The starting design is an antibody Fv set against the helices and C-terminal loop of its target, a DUF2555 domain-containing protein from Cyanophyceae.

Target: MTAFSLGQLNVSTLTETDIAELATRLEQDAYTNAFEGLKDWHLLRAIAFQRPELVEQYLYLLDLEAYDES

Starting design: VH: EVQLVESGGALVQPGRSLRLSCAASGFTFDDHFMHWVRQAPGKGLEWVSGIYSDDIFRGYADSVKGRFTISRDNAKNSLYLQVNSLRAEDTALYYCVKEFVERKTGKRVSILYLYWGQGTLVTVSS VL: DIVMTQFPLSLPVTPGEPASISCRSSQSLLLRRGNNFLDWYLQKPGQSPQLLIYLASNRASGVPDRFSGSGSGTDFTLKISRVEAEDVGVYYCMQNKGSFTFGQGTRLEIK

Structure prediction before any mutation:
């Protein structure tokens, strides 16, 4: 998945399959640690700013883990 | 402490260009979403542009697409907005804005909020 | 774009009285885990906007408990139980479900 590295990502080469795989990871929420989940969250949000047409159906996934009331 | 200091605003004629700068400190610059938000005199807030991380992801409001270019220089901890073909309706105070997504110690908490600079004024007048 | 509509746009209030500001979005701001990505900001005179409420109902650190947010989906309310002089300014709702947009602002003034 070299196209999704933040330092190497080229948005013009993203495919619907790449986006669907990202969305699947976010939907499954099976990350080994919170940083991996937050990284995918940031990727989806970044795509929403630059190519919103690709991710309109996935915006519901931009939910973060529950906030502490403190 | 986080600081965002904007500069580069000026009085210019329509059709001219400016480069707005934002000097950032107090955080690790290269792993955060940064934005420009503007506020016309006596008006509300309008998102203009956003950039993530290594300036590969960039977004623009429809009103500025093709005229404005956002960029960043991580070595200088700086965010830029090149504003070309300026129009009277671009007159505004331009804020540099940082997203924070934080996790509190000892709990799984993610908080998203915006931190704003003081703004730099662009006036487009003939 | 998700359009955010605030009302009232102007809100003169006597100190000590309650205030209520409404915000409506053109699309639901509800996300999969039950959160609503609706924030409230206060811009005091001569200052930059400051966060008051995040995720519709959570007070930001340092915000007095006289401020409260409520609502879900498309309709949201900010309430101030007893307005104080320091509460003067323009209140904005902002959606953060995708790229963010703001309401028009509500100017709260002391009568």
């Amino acid at each position: 998945m070299t196209a999704f590295s933040l330092g190497q990502l080229n948005v013009s080469t993203l495919t619907e399959t790449d986006i669907a795989e990202l969305a699947t990871r976010l939907e499954q929420d099976a990350y080994t640690n919170a940083f991996e989940g937050l990284k995918d969250w940031h990727l989806l949000r970044a795509i929403a700013f630059q190519r919103p047409e690709l991710v309109e159906q996935y915006l519901y996934l931009l939910d973060l883990e529950a906030y502490d009331e403190s | 402490e986080v600081q965002l200091v904007e500069s580069g605003g000026a009085l210019v004629q329509p059709g001219r260009s400016l480069r707005l700068s934002c000097a950032a400190s107090g955080f690790t610059f290269d792993d955060h979403f940064m934005h420009w938000v503007r506020q016309a005199p006596g008006k509300g807030l309008e998102w203009v542009s956003g950039i993530y991380s290594d300036d590969i992801f960039r977004g623009y409001a429809d009103s500025v697409k093709g005229r404005f270019t956002i960029s960043r220089d991580n070595a200088k901890n700086s965010l830029y907005l090149q504003v070309n073909s300026l129009r009277a309706e671009d007159t505004a105070l331009y804020y540099c804005v940082k997203e924070f997504v934080e996790r509190k110690t000892g709990k799984r908490v993610s908080i998203l909020y915006l931190y704003w600079g003081q703004g730099t004024l662009v006036t487009v007048s003939s | 774009d998700i359009v955010m509509t605030q009302f009232p746009l102007s809100l003169p209030v006597t100190p000590g009285e309650p205030a209520s500001i409404s915000c409506r979005s053109s699309q639901s701001l509800l996300l999969r885990r039950g959160n609503n990505f609706l924030d409230w900001y206060l811009q005091k005179p001569g200052q930059s906007p400051q966060l008051l409420i995040y995720l519709a109902s959570n007070r930001a650190s340092g915000v007095p408990d006289r401020f409260s947010g409520s609502g879900s989906g498309t309709d949201f309310t900010l309430k101030i139980s007893r307005v104080e002089a320091e509460d003067v300014g323009v209140y904005y709702c902002m959606q953060n479900k995708g790229s963010f947009t703001f309401g028009q602002g509500t100017r709260l003034e002391i009568k």

Binder residues are marked HC (heavy chain) or LC (light chain), and unmarked residues are the target's. Numbering is sequential along each chain.

HC Phe33, HC His35 and HC Trp47 gather around Phe49, while HC Glu99 forms a salt bridge with Arg45. CDR-H2 covers a hydrophobic patch around Leu9 and Ala46, and CDR-L1 lies along Tyr60 to Asp63. All structures here are computer models, and all effects on binding are predicted from them rather than measured. Each mutant is compared with its parent, the best design so far.

## Mutant 1

HC p.Tyr52Asn replaces a CDR-H2 ring that touches Leu6 and Ala46 and hydrogen-bonds to His42. HC p.Lys104Phe changes a CDR-H3 residue with no steady contact.

Predicted affinity decreases. The mutant cannot be placed reliably, so lost aromatic packing is only a possible cause.

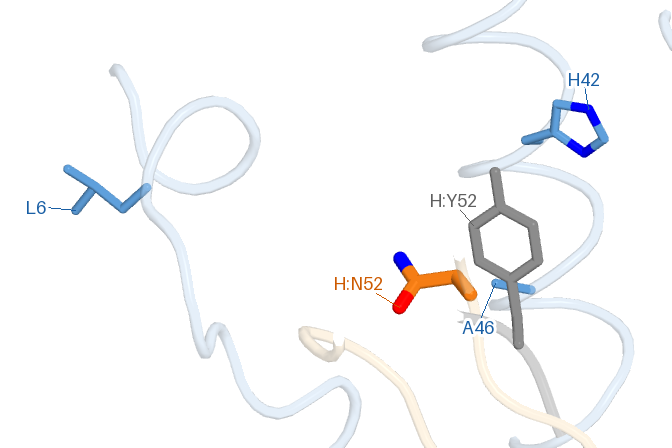
HC p.Tyr52Asn beside Leu6, His42 and Ala46, with the old side chain gray, the new one orange and target residues blue. In every panel, a dashed line is a polar contact in that particular model; only those that persist from model to model count as bonds in the text.

## Mutant 2

HC p.Val101Ile enlarges a CDR-H3 residue touching Leu38 and Trp41, and LC p.Ser99Arg lengthens a CDR-L3 residue against Phe49.

Predicted affinity increases, making this the parent. HC Ile101 touches Trp41 and Leu64, while LC Arg99 stays on Phe49. Either larger side chain may cover these nonpolar surfaces better.

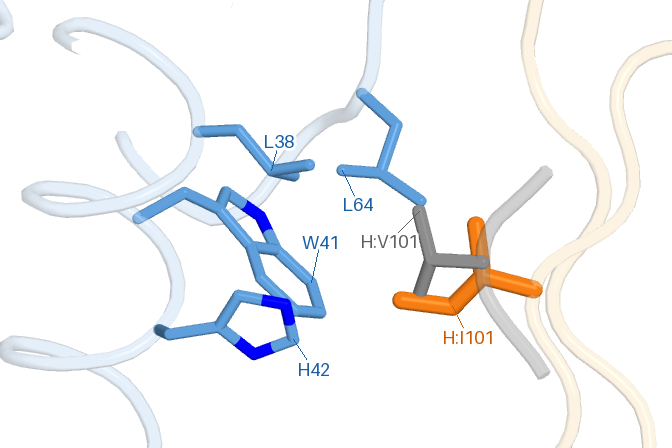
HC p.Val101Ile among Leu38, Trp41, His42 and Leu64.

## Mutant 3

HC p.Ser110Thr adds a methyl group where CDR-H3 meets Leu64. LC p.Leu31Phe puts a ring where CDR-L1 meets Tyr60, Leu62 and Asp63.

The pair is inferior by the score. Crowding is conceivable, but there is no dependable structure to show it.

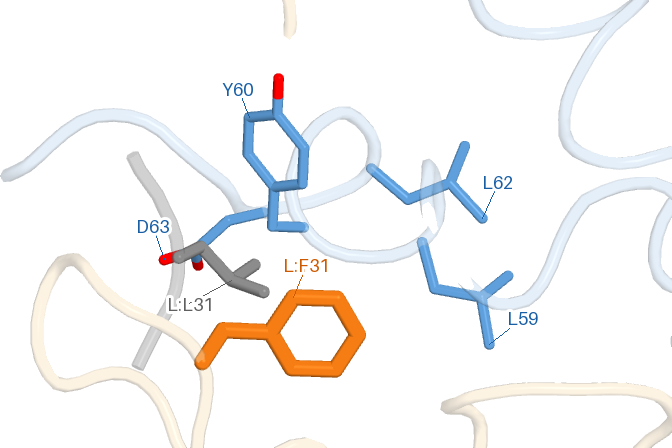
LC p.Leu31Phe near Leu59, Tyr60, Leu62 and Asp63.

## Mutant 4

HC p.Phe57Tyr adds a hydroxyl to a CDR-H2 ring touching Leu6, Leu9, Val11, Leu43, Ala46, Ile47 and Gln50. LC p.Arg99Lys keeps the positive charge beside Phe49.

Predicted affinity decreases, and the binding geometry is uncertain, leaving the cause open.

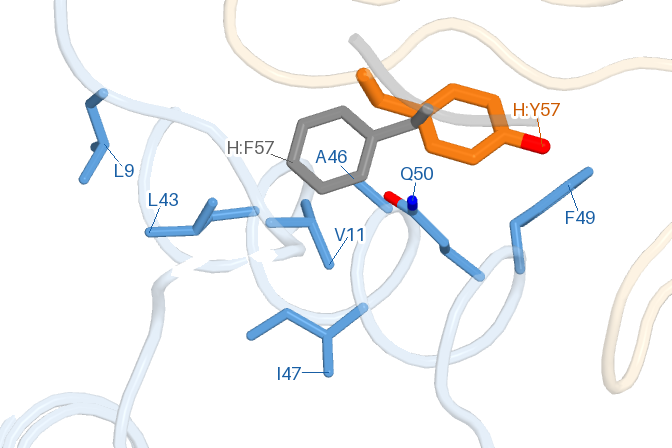
HC p.Phe57Tyr with Leu9, Val11, Leu43 and Ala46.

## Mutant 5

LC p.Leu31His alters the contact with Tyr60, Leu62 and Asp63. LC p.Arg32Val removes an arginine that pairs with Asp63, rests against Tyr60 and Leu61, and hydrogen-bonds to the backbones of Leu26 and Tyr60.

Predicted affinity decreases sharply. No convincing pose emerges, but valine can supply neither a salt bridge nor a side-chain hydrogen bond, which probably contributes.

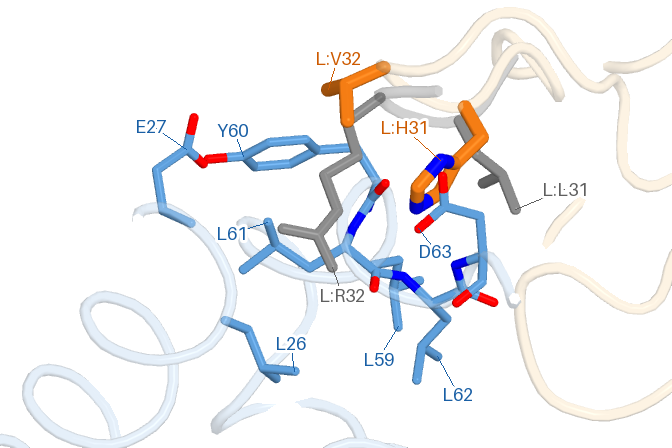
LC p.Leu31His and LC p.Arg32Val, overlaid on the parent's pose, near Leu26, Tyr60 and Asp63.

## Mutant 6

HC p.Phe57Tyr, on the Leu9 patch, is now paired with LC p.Leu31Phe, beside Tyr60, Leu62 and Asp63.

By the score, this combination is inferior. LC Phe31 adds Leu59, but the binder shifts and HC Tyr57 touches only Phe49 and Gln50. HC His35 and HC Trp47 lose Phe49, a likely cost.

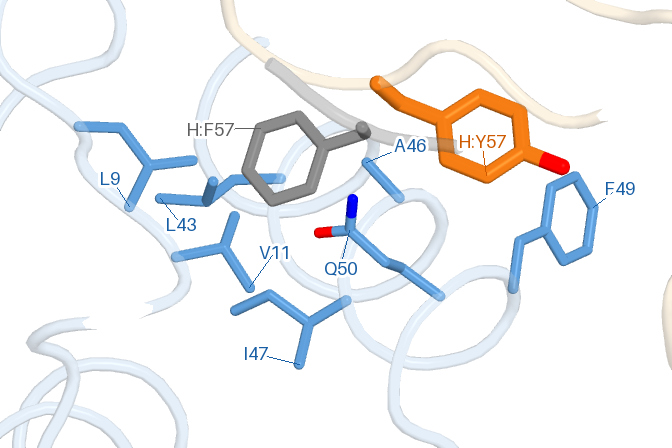
HC p.Phe57Tyr with Leu9, Ala46, Phe49 and Gln50.

## Mutant 7

HC p.Phe57Trp enlarges the ring on the Leu9 patch, and LC p.Asn96Trp replaces a CDR-L3 hydrogen-bond partner of Arg45.

Predicted affinity decreases. In a shifted pose, LC Trp96 trades Arg45 for Trp41, and HC Trp57 lies on Phe49 and Gln50. HC His35 and HC Trp47 again lose Phe49, suggesting that the added bulk fits poorly.

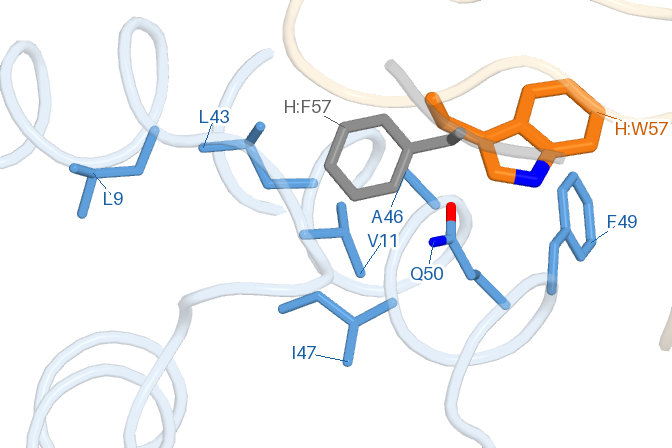
HC p.Phe57Trp with Leu9, Ala46, Phe49 and Gln50.

## Mutant 8

LC p.Gly98Tyr adds a ring where glycine grazes Phe49 and Leu59. LC p.Arg99His changes the neighboring contact with Phe49.

The mutant is inferior by the score. LC Tyr98 reaches Leu59 and LC His99 keeps Phe49, but CDR-L1 loses packing and a backbone hydrogen bond at Tyr60, perhaps outweighing the gain.

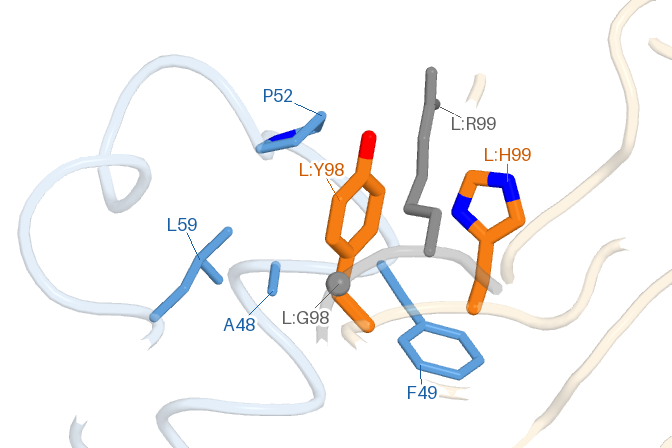
LC p.Gly98Tyr and LC p.Arg99His near Ala48, Phe49, Pro52 and Leu59.

## Mutant 9

HC p.Phe57Trp returns to the Leu9 patch, alongside LC p.Phe37Tyr at a CDR-L1 ring that brushes Leu62.

Predicted affinity decreases, although LC Tyr37 hydrogen-bonds to Asp63 and the Leu64 backbone. The binder shifts, and HC Trp57 touches only Phe49, which HC His35 and HC Trp47 release. The new bonds apparently cannot repay the lost packing.

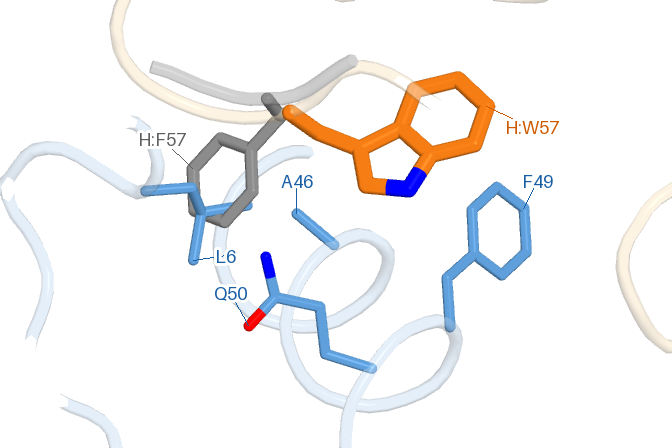
HC p.Phe57Trp near Leu6, Ala46, Phe49 and Gln50, with the parent overlaid on the new pose.

## Mutant 10

HC p.Ile101Glu puts a charge where isoleucine touches Trp41 and Leu64. LC p.Gly98Phe replaces the glycine skimming Phe49 and Leu59.

The result is inferior by the score. HC Glu101 keeps Trp41 and hydrogen-bonds to His42, while LC Phe98 meets Ala48, Pro52 and Leu59. Losses elsewhere may matter more: HC Phe57 leaves Leu9, and HC Arg58 loses its backbone bond to Gln50.

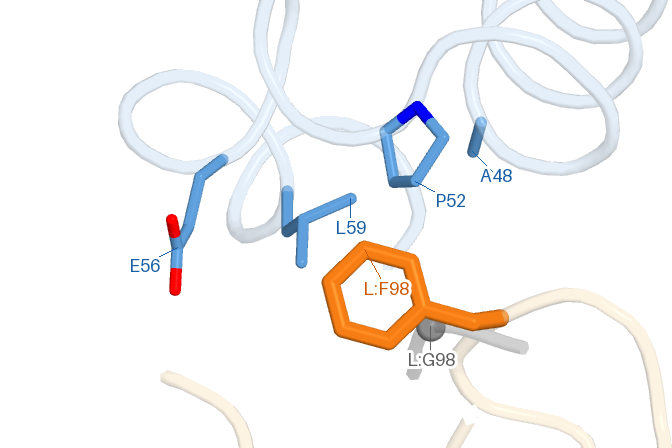
LC p.Gly98Phe among Ala48, Pro52, Glu56 and Leu59.

## Mutant 11

LC p.Arg33Met neutralizes a CDR-L1 residue salt-bridged to Asp29, Asp63 and Glu65. LC p.Gly98Arg adds a long side chain at the light contact with Phe49 and Leu59.

This mutant is far inferior by the score. Its placement is unresolved, but depriving the acidic cluster of a positive partner is a plausible cause, as is bulk at LC position 98.

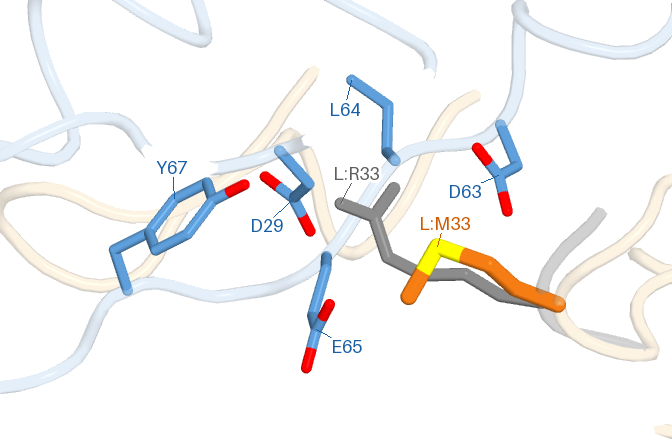
LC p.Arg33Met, overlaid on the parent's pose, near Asp29, Asp63 and Glu65.

## Mutant 12

HC p.Phe33Trp expands a CDR-H1 ring lying on Arg45, Ala46 and Phe49. HC p.Lys107Arg changes a CDR-H3 residue that just reaches Ala66.

Predicted affinity increases, and both mutations are carried forward. HC Trp33 retains the packing and hydrogen-bonds to His42, while HC Arg107 remains peripheral. The indole NH is an attractive explanation, though HC Ser110 also gains a backbone bond to Leu64.

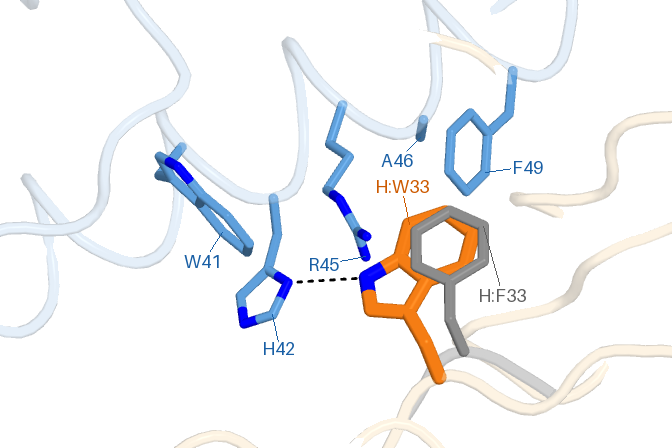
HC p.Phe33Trp beside His42, Arg45, Ala46 and Phe49.

## Mutant 13

HC p.Trp33Phe reverts the ring bonded to His42, and LC p.Arg33Asn replaces the arginine paired with Asp29, Asp63 and Glu65.

Predicted affinity decreases. HC Phe33 touches His42 without a hydrogen bond, and LC Asn33 touches Asp63 without a salt bridge. Both losses may count.

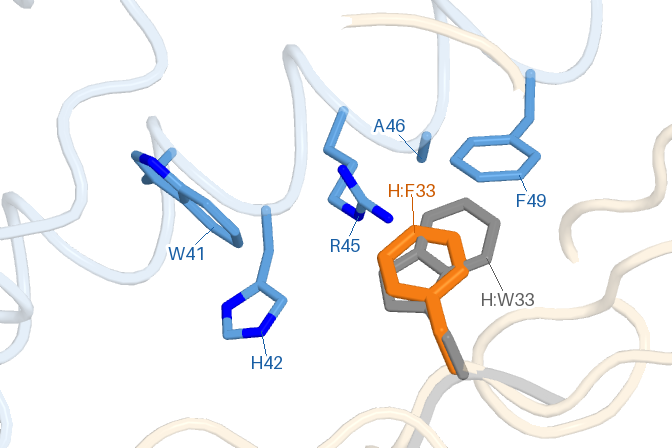
HC p.Trp33Phe beside His42, Arg45, Ala46 and Phe49.

## Mutant 14

HC p.Ile56Asp puts an acid where CDR-H2 touches Gln8 and Leu9. HC p.Phe57Tyr modifies the adjacent ring, currently on Leu6, Leu9 and Ala46.

Superior by the score, this mutant becomes the parent. HC Asp56 hydrogen-bonds to the Val11 backbone, and HC Tyr57 lies against His42, Leu43 and Ala46. The same tyrosine appears in inferior mutants 4 and 6, so HC Asp56 or HC Trp33 may help accommodate it, or the aspartate may supply the gain.

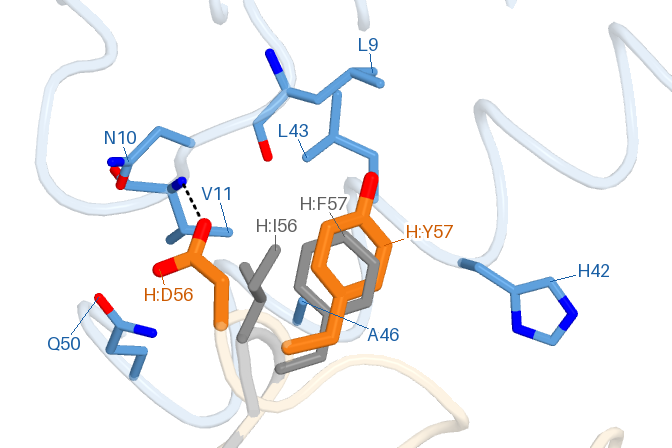
HC p.Ile56Asp and HC p.Phe57Tyr near Val11, His42, Leu43 and Ala46.

## Mutant 15

In CDR-H3, HC p.Glu102His changes a residue with no consistent partner, and HC p.Arg108Gln changes one grazing Glu65, Ala66 and Tyr67.

Predicted affinity is essentially unchanged, and the parent stays. HC His102 brushes Ser70 and HC Gln108 rests on Ala66, contacts probably too peripheral to matter.

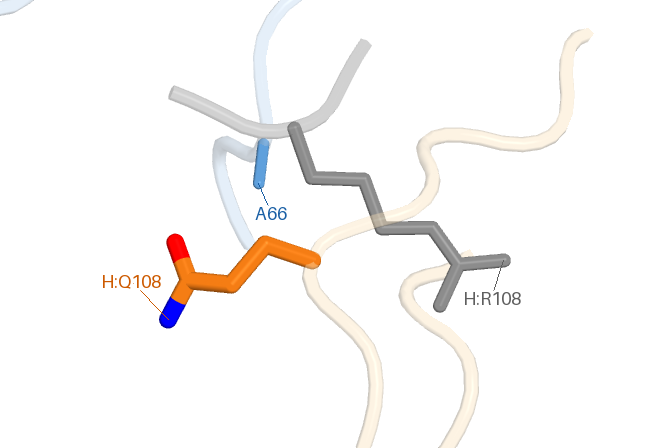
HC p.Arg108Gln beside Ala66, with the parent overlaid on the new pose.

## The resulting design

Mutant 14 is the best overall, carrying HC p.Phe33Trp, HC p.Ile56Asp, HC p.Phe57Tyr, HC p.Val101Ile, HC p.Lys107Arg and LC p.Ser99Arg. It is far superior to the start by the score, with moderate confidence in its modelled interface.

Final design: VH: EVQLVESGGALVQPGRSLRLSCAASGFTFDDHWMHWVRQAPGKGLEWVSGIYSDDDYRGYADSVKGRFTISRDNAKNSLYLQVNSLRAEDTALYYCVKEFIERKTGRRVSILYLYWGQGTLVTVSS VL: DIVMTQFPLSLPVTPGEPASISCRSSQSLLLRRGNNFLDWYLQKPGQSPQLLIYLASNRASGVPDRFSGSGSGTDFTLKISRVEAEDVGVYYCMQNKGRFTFGQGTRLEIK

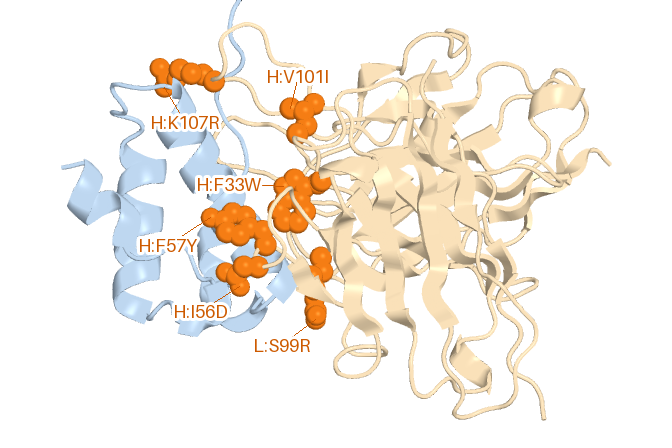
The final complex, with the target pale blue, the binder pale orange and side chains differing from the start as orange spheres.

Because the mutations come in pairs, individual preferences remain inferences. On the helix from Trp41 to Gln50, the predictions favor aromatics that also hydrogen-bond, with HC Trp33 and HC Tyr52 engaging His42. They favor HC Asp56 together with HC Tyr57, and hydrophobic HC Ile101 together with LC Arg99. HC Glu99 keeps its salt bridge to Arg45, and HC His35 and HC Trp47 stay on Phe49. Around Asp29 and Asp63, they favor positive charge from LC Arg32 and LC Arg33, beside aliphatic LC Leu31.

The predictions argue against removing those arginines, placing tryptophan at HC position 57, or putting bulky residues at LC position 98. New local contacts tend not to pay when they loosen the modelled hold on Phe49 or Tyr60.